Biochemist: The starting design is this antibody Fv: VH: EVQLVQSGAEVKKPGASVKVSCKASGYTFKFYGMHWVRQAPGQGLEWIGGILLLFDDAKYRQKFQGRVTMTADTSTSTVYMELSSLRSEDTAVYYCARQMLTGIVDNLAFNLDVWGQGTLVTVSS VL: DVQVTQSPSSLSASVGDRVTITCRSSQSLLDSFGRNLLSWYLHKPGKAPQLLIYEASNRASGVPDRFSGSGSGTDFTLTISSLQPEDFATYYCMQSYLLPLTFGQGTKVEIK

Its target is N(4)-acetylcytidine amidohydrolase from Serratia proteamaculans: MSREITFFSRFEQDILAGRKTITIRDASESHFQPGEVLRVSRNEDNVFFCQIEVLSVTPVRLDGLTEQHARQENMSLGELKQVIKEIYPGLDELFVITFAKR

How does it sit?

Structural biologist: All structures and outcomes here are computed predictions, with nothing measured experimentally. Numbering is sequential along each chain, and residues without a chain label belong to the target.

CDR-H3 is central: heavy-chain Asp106 forms salt bridges with Lys20 and Arg25, hydrogen-bonds to Thr23 and pairs backbones with Phe8. CDR-H1 lies along the helix from Glu79 to Glu86, and CDR-H2 covers Phe8, Phe11 and Met75. The light chain meets Ile5, Glu29 and the Glu44 loop.

Biochemist: The first trial changes heavy-chain Asn107 to Ser, heavy-chain Phe110 to Tyr and light-chain Leu98 to Ile. The asparagine touches Thr6, Phe7 and Asn43, the phenylalanine Phe8, and the leucine Asp45 and Asn46.

Structural biologist: It ranks better and becomes the parent sequence. Serine keeps the hydrogen bonds to Thr6 and Asn43 and adds one to Thr6's backbone, tyrosine bonds to Asn43, and isoleucine retains Asp45. Hydroxyls may suit this polar patch, though no mutation is isolated.

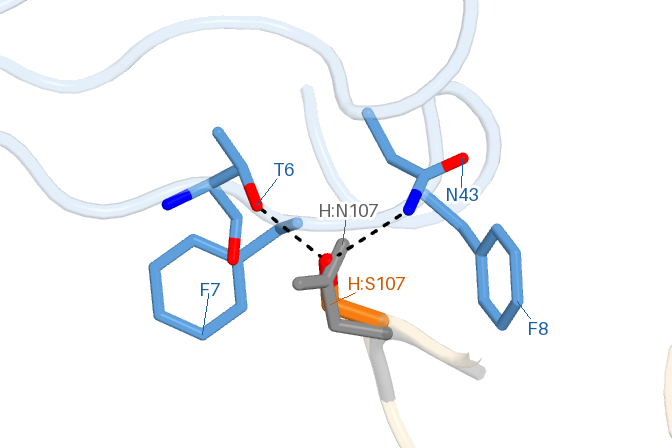
Heavy-chain Asn107 to Ser near Thr6 and Asn43, with the old side chain gray, the new orange and target residues blue. Dashes in these pictures mark polar contacts in a single prediction; the text counts only contacts that most of the models share.

Biochemist: What about heavy-chain Ile104 to Trp? The isoleucine rests against Arg25 and Glu29.

Structural biologist: By the model, this is more likely to bind, and it carries forward. Tryptophan keeps both contacts and hydrogen-bonds to Asp26, so a donor probably helps on this charged surface.

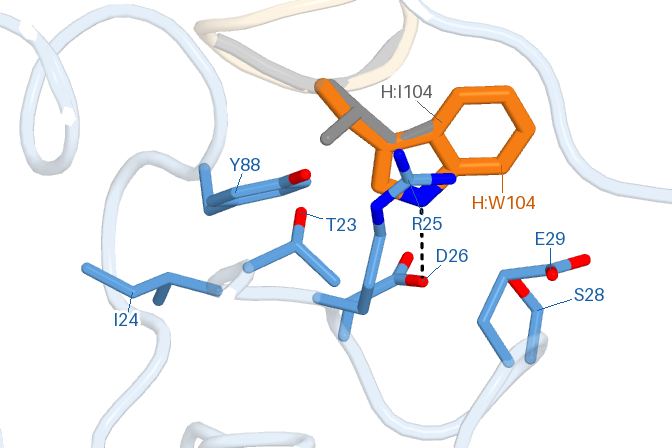
Heavy-chain Ile104 to Trp beside Arg25, Asp26 and Glu29.

Biochemist: Now that heavy-chain Trp104 goes to Glu, with heavy-chain Phe55 to Asp and light-chain Phe33 to Leu. The first phenylalanine covers Phe8, Arg10, Phe11, Asn74 and Met75, the second Glu4, Ile5 and Glu29.

Structural biologist: That ranks worse. Aspartate gains a salt bridge to Arg10 but abandons the hydrophobic patch, glutamate sits near acidic Asp26 and Glu29, and leucine keeps only Glu29. Lost packing and repulsion could both contribute.

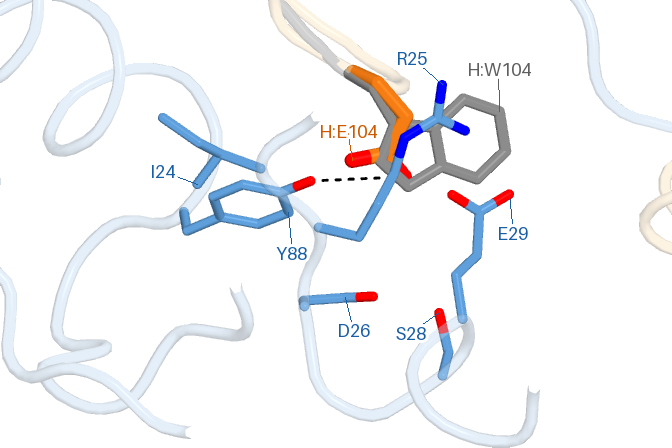
Heavy-chain Trp104 to Glu near Arg25, Asp26 and Glu29.

Biochemist: And light-chain Ile98 to Arg, where isoleucine touches Asp45?

Structural biologist: The ranking barely moves, so the parent sequence stays. Arginine bonds to Asp45's backbone but forms no salt bridge, perhaps leaving its charge unused.

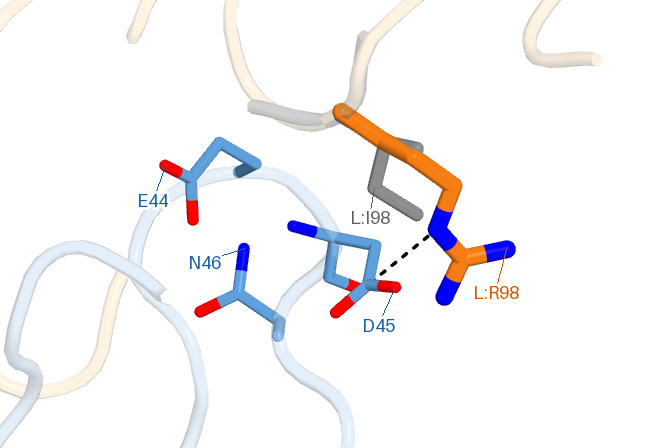
Light-chain Ile98 to Arg beside Asp45.

Biochemist: Take heavy-chain Thr28 to Tyr, heavy-chain Asp57 to Gln and heavy-chain Lys59 to Thr. The original threonine bonds to Glu86, the aspartate lies near Glu44, and the lysine contacts Ser9 and Glu44.

Structural biologist: It is about as likely to bind, by the model. Glutamine replaces a like-charge pairing with bonds to Ser9, Glu44 and Arg10's backbone, but the lysine's contacts vanish and tyrosine shifts to Gln82. Gains and losses may cancel.

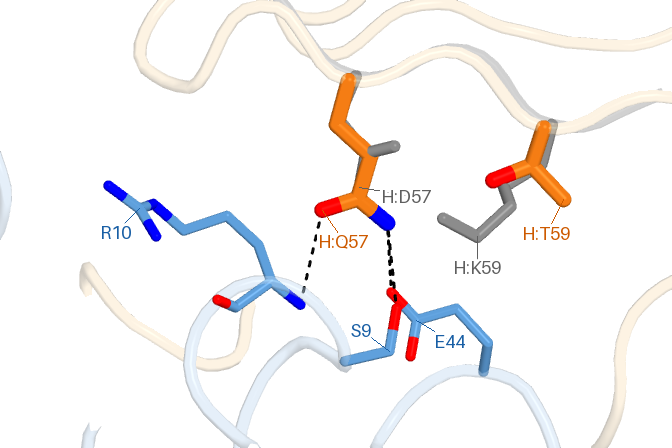
Heavy-chain Asp57 to Gln and heavy-chain Lys59 to Thr near Ser9, Arg10 and Glu44.

Biochemist: How about heavy-chain Asp57 to Glu, light-chain Phe33 to Tyr and light-chain Leu99 to Met? The aspartate neighbours Glu44, the phenylalanine touches Glu4, Ile5 and Glu29, and the leucine pairs backbones with Glu44.

Structural biologist: They rank level with the parent sequence. Glutamate meets Arg10, tyrosine bonds to Thr6 and Arg25, and methionine preserves the pairing. Reduced CDR-H3 packing against Ile87 may offset the new bonds.

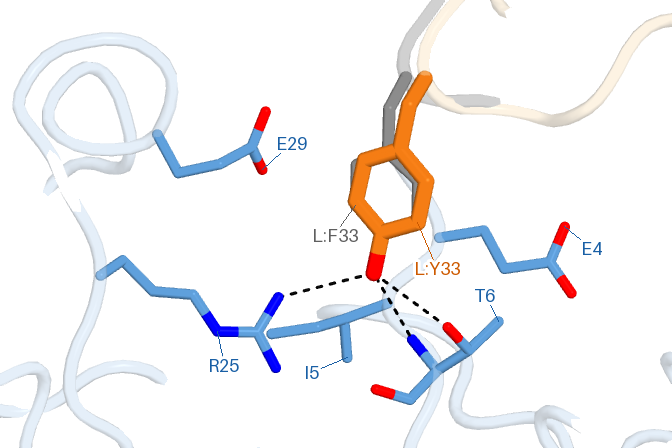
Light-chain Phe33 to Tyr near Thr6, Arg25 and Glu29.

Biochemist: What does heavy-chain Leu108 to Trp do? Leucine touches Phe8 and Ile87, and its backbone bonds to Asn43.

Structural biologist: The model finds it less likely to bind. Those contacts persist, but other heavy-chain residues lose contacts with Glu86 and Ile87, suggesting that the rigid ring disturbs the fit against the helix.

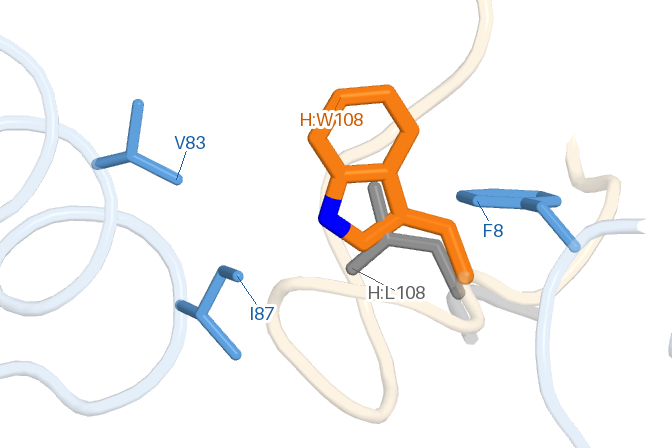
Heavy-chain Leu108 to Trp beside Phe8, Val83 and Ile87.

Biochemist: Next come heavy-chain Phe31 to Leu, heavy-chain Gly33 to Ala and light-chain Tyr97 to Leu. Phenylalanine spans Glu79, Gln82, Val83 and Glu86, glycine has no consistent partner, and tyrosine contacts Asn46.

Structural biologist: There is little change in rank. Heavy-chain Leu31 loses only Glu86, alanine stays unengaged, and light-chain Leu97 just grazes Asn43 and Asn46. The remaining helix packing seems sufficient.

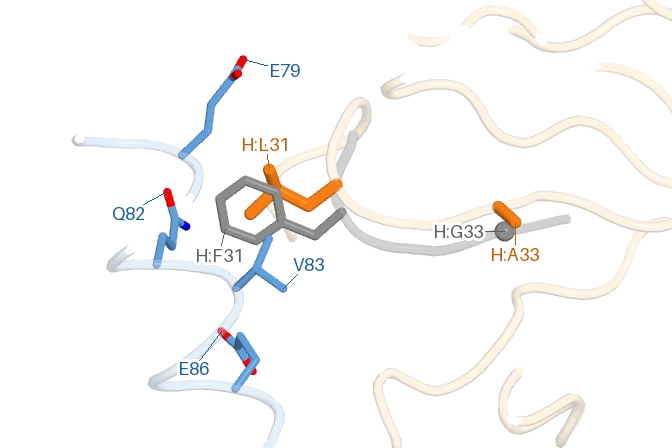
Heavy-chain Phe31 to Leu and heavy-chain Gly33 to Ala, with Gln82, Val83 and Glu86.

Biochemist: And light-chain Leu99 to His, at the backbone pairing with Glu44?

Structural biologist: It ranks about the same. Histidine keeps the pairing, which presumably depends little on the side chain.

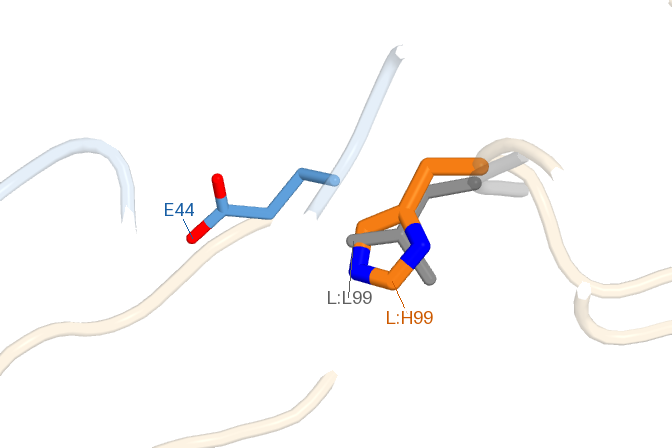
Light-chain Leu99 to His beside Glu44.

Biochemist: Consider heavy-chain Lys59 to Asp, heavy-chain Asp106 to Met and light-chain Ser32 to His. Lysine contacts Ser9 and Glu44, aspartate bridges Lys20 and Arg25, and serine touches Glu4.

Structural biologist: This ranks far worse, and the pose is too uncertain to read contacts from. Methionine cannot form those salt bridges, a plausible cause, though the other mutations may contribute.

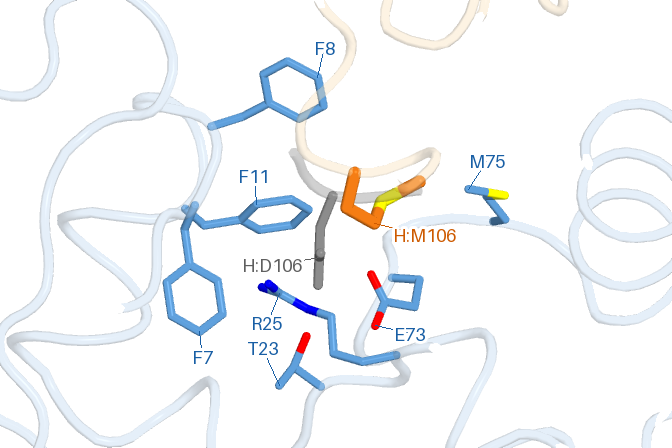
Heavy-chain Asp106 to Met, with Phe8, Thr23 and Arg25.

Biochemist: What of heavy-chain Phe31 to Asn, heavy-chain Asp106 to Arg and light-chain Ile98 to Arg? The originals contact the Val83 helix, the Lys20 and Arg25 pair, and Asp45, respectively.

Structural biologist: Binding is far less likely, by the model, which finds no reliable placement. The light-chain mutation is neutral alone, so I suspect the positive charge facing Lys20 and Arg25, perhaps with lost helix packing.

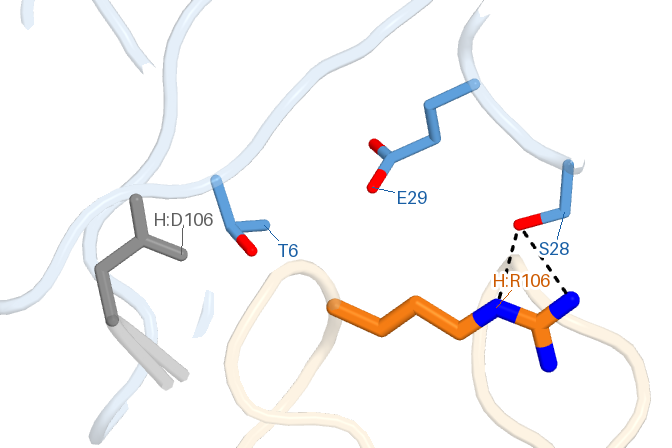
Heavy-chain Asp106 to Arg, with the old binder overlaid on the new pose near Thr6, Ser28 and Glu29.

Biochemist: Suppose heavy-chain Ser107 returns to Asn and heavy-chain Tyr110 to Phe, alongside light-chain Phe33 to Tyr. Serine bonds to Thr6 and Asn43, tyrosine to Asn43, and phenylalanine touches Glu4, Ile5 and Glu29.

Structural biologist: The result ranks worse. Both heavy-chain positions lose their Asn43 hydrogen bonds, while light-chain Tyr33 bonds to Thr6 and Arg25. Since an earlier combination tolerates that tyrosine, the reversions are the likelier cause.

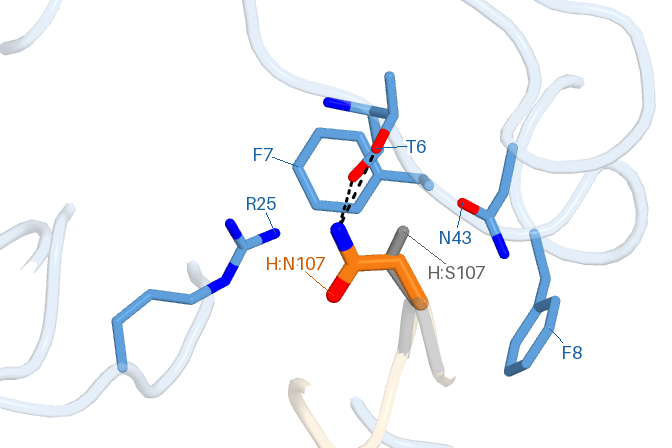
Heavy-chain Ser107 to Asn near Thr6, Phe7 and Asn43.

Biochemist: Then heavy-chain Phe31 to Ile, heavy-chain Val105 to Trp and light-chain Ser32 to Tyr? Phenylalanine lies along the Val83 helix, valine touches Ile87, and serine Glu4.

Structural biologist: Together they rank far worse. Isoleucine keeps Val83 and Glu86, tyrosine bonds to Thr6, and tryptophan reaches Phe11, Glu73, Met75 and the helix. But heavy-chain Phe55 loses Phe8 and Asn74, and heavy-chain Tyr32 its Glu86 bond, so added bulk may displace neighbours.

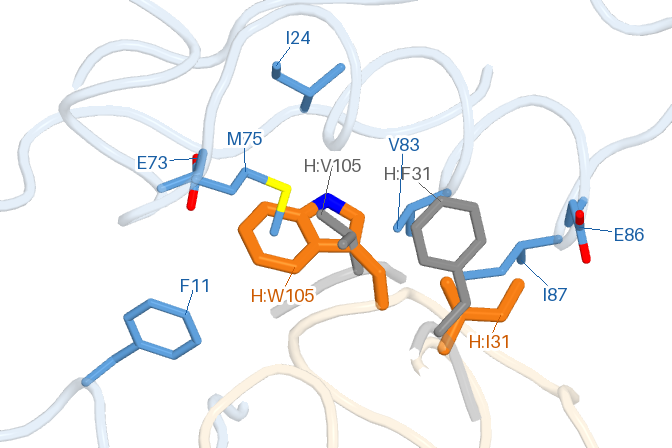
Heavy-chain Val105 to Trp and heavy-chain Phe31 to Ile near Phe11, Met75 and Val83.

Biochemist: And heavy-chain Phe31 to Thr, light-chain Ser32 to Lys and light-chain Tyr97 to Asp? The old partners are that helix, Glu4 and Asn46, respectively.

Structural biologist: This variant is less likely to bind, by the model. Lysine gains a salt bridge to Glu4, but threonine retains only Val83 and aspartate scarcely reaches Asn46. Lost packing probably outweighs the bridge.

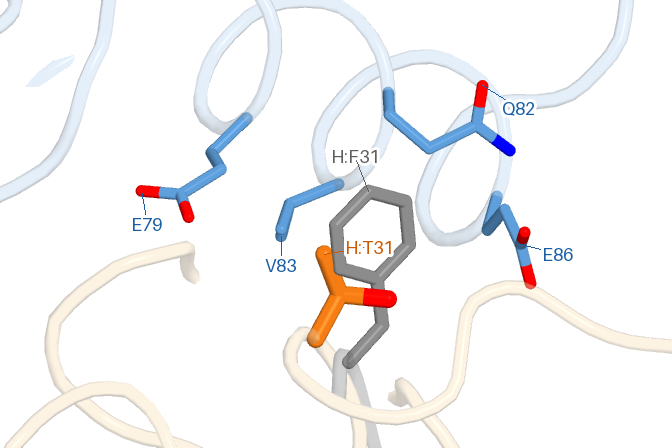
Heavy-chain Phe31 to Thr beside Gln82, Val83 and Glu86.

Biochemist: Another trial combines heavy-chain Thr28 to Asn, heavy-chain Asp106 to Tyr and heavy-chain Tyr110 to His. The originals bond to Glu86, the Lys20 and Arg25 pair, and Asn43, respectively.

Structural biologist: It ranks far worse, without a trustworthy pose. Replacing the small acid with a large neutral ring is the likeliest cause, though it is not isolated.

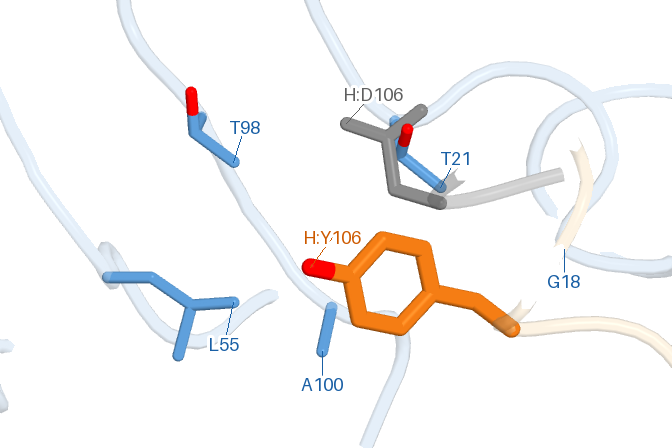
Heavy-chain Asp106 to Tyr, with the old binder overlaid on the new pose near Gly18, Thr21 and Leu55.

Biochemist: What about heavy-chain Phe55 to Tyr, heavy-chain Trp104 to Ser and light-chain Leu99 to Met? Phenylalanine covers the Phe8 patch, tryptophan contacts Arg25, Asp26 and Glu29, and leucine pairs with Glu44.

Structural biologist: This ranks slightly better and becomes the parent sequence. Tyrosine and methionine preserve the old contacts, serine hydrogen-bonds to Arg25, and light-chain Arg35 gains a salt bridge to Glu29. Hydrogen bonding may matter more than size at heavy-chain position 104, but the credit cannot be divided.

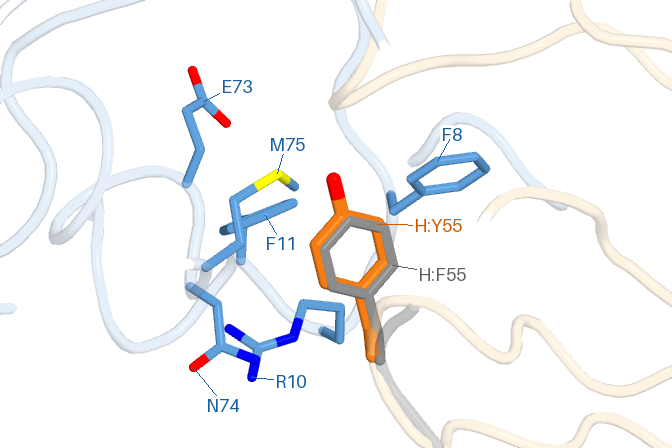
Heavy-chain Phe55 to Tyr against Phe8, Arg10, Phe11 and Met75.

Biochemist: How do heavy-chain Tyr32 to Ala, heavy-chain Asp106 to His and heavy-chain Ser107 to Val fare? Tyrosine bonds to Glu86, aspartate to Lys20, Thr23 and Arg25, and serine to Thr6 and Asn43.

Structural biologist: The model rates binding far less likely. Histidine bonds to Lys20, Thr23 and Glu73 but lacks the salt bridges and backbone pairing. Alanine loses Glu86, and valine merely rests on Thr6. Each lost polar link may contribute.

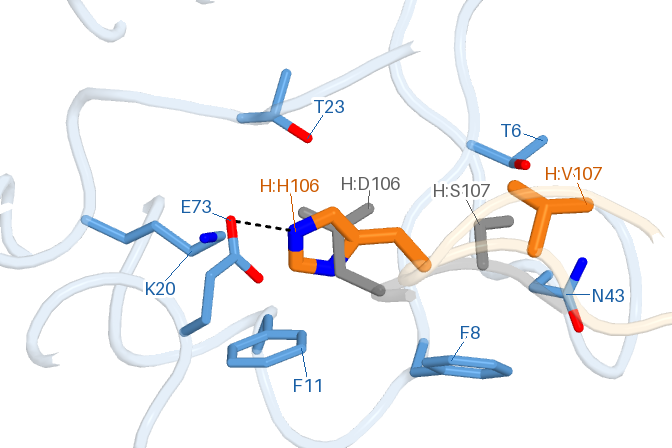
Heavy-chain Asp106 to His and heavy-chain Ser107 to Val near Thr6, Lys20 and Thr23.

Biochemist: And heavy-chain Leu108 to Arg, heavy-chain Tyr110 to Phe and light-chain Met99 to Leu? Leucine touches Phe8 and Ile87, tyrosine Asn43, and methionine Glu44.

Structural biologist: The rank is essentially unchanged. Arginine keeps Phe8, perhaps flexing where tryptophan cannot, phenylalanine moves to Glu44, and leucine keeps the backbone pairing. The tyrosine's hydroxyl seems dispensable here.

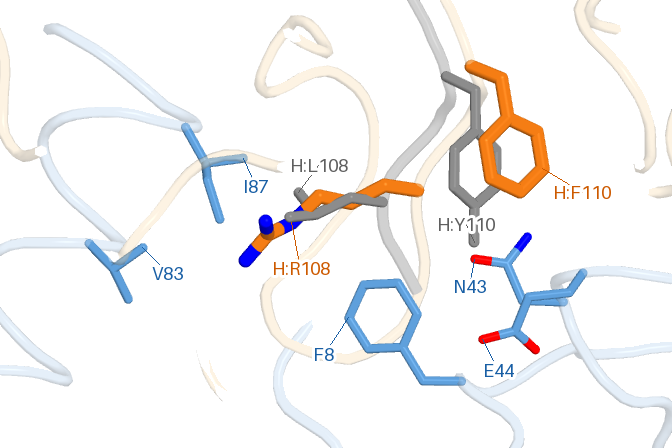
Heavy-chain Leu108 to Arg and heavy-chain Tyr110 to Phe near Phe8, Asn43 and Glu44.

Biochemist: Which design ranks best overall?

Structural biologist: The one carrying Tyr55, Ser104, Ser107 and Tyr110 in the heavy chain, with Ile98 and Met99 in the light chain. It ranks far better than the start: VH: EVQLVQSGAEVKKPGASVKVSCKASGYTFKFYGMHWVRQAPGQGLEWIGGILLLYDDAKYRQKFQGRVTMTADTSTSTVYMELSSLRSEDTAVYYCARQMLTGSVDSLAYNLDVWGQGTLVTVSS VL: DVQVTQSPSSLSASVGDRVTITCRSSQSLLDSFGRNLLSWYLHKPGKAPQLLIYEASNRASGVPDRFSGSGSGTDFTLTISSLQPEDFATYYCMQSYIMPLTFGQGTKVEIK

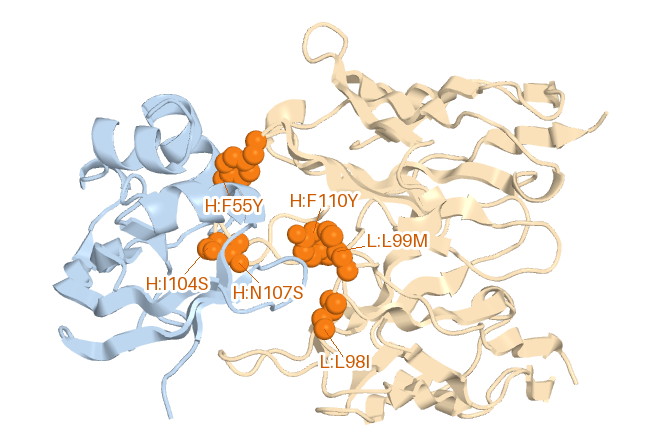
The final complex, with the target pale blue, the binder pale orange and side chains that differ from the start as orange spheres.

Biochemist: So what does this target want?

Structural biologist: The predictions favor aspartate at heavy-chain 106, facing Lys20 and Arg25. Every variant replacing it ranks far worse, although each carries other mutations. Nearby, they favor an uncharged hydrogen-bonding residue at heavy-chain 104, serine at heavy-chain 107 and, less clearly, tyrosine at heavy-chain 110. For packing, they prefer an aromatic at heavy-chain 55 and phenylalanine or leucine at heavy-chain 31. Light-chain positions 98 and 99 are permissive.

They disfavor tryptophan at heavy-chain 108 and probably at heavy-chain 105, an acid beside Asp26 and Glu29, and giving up hydrophobic packing for a new salt bridge.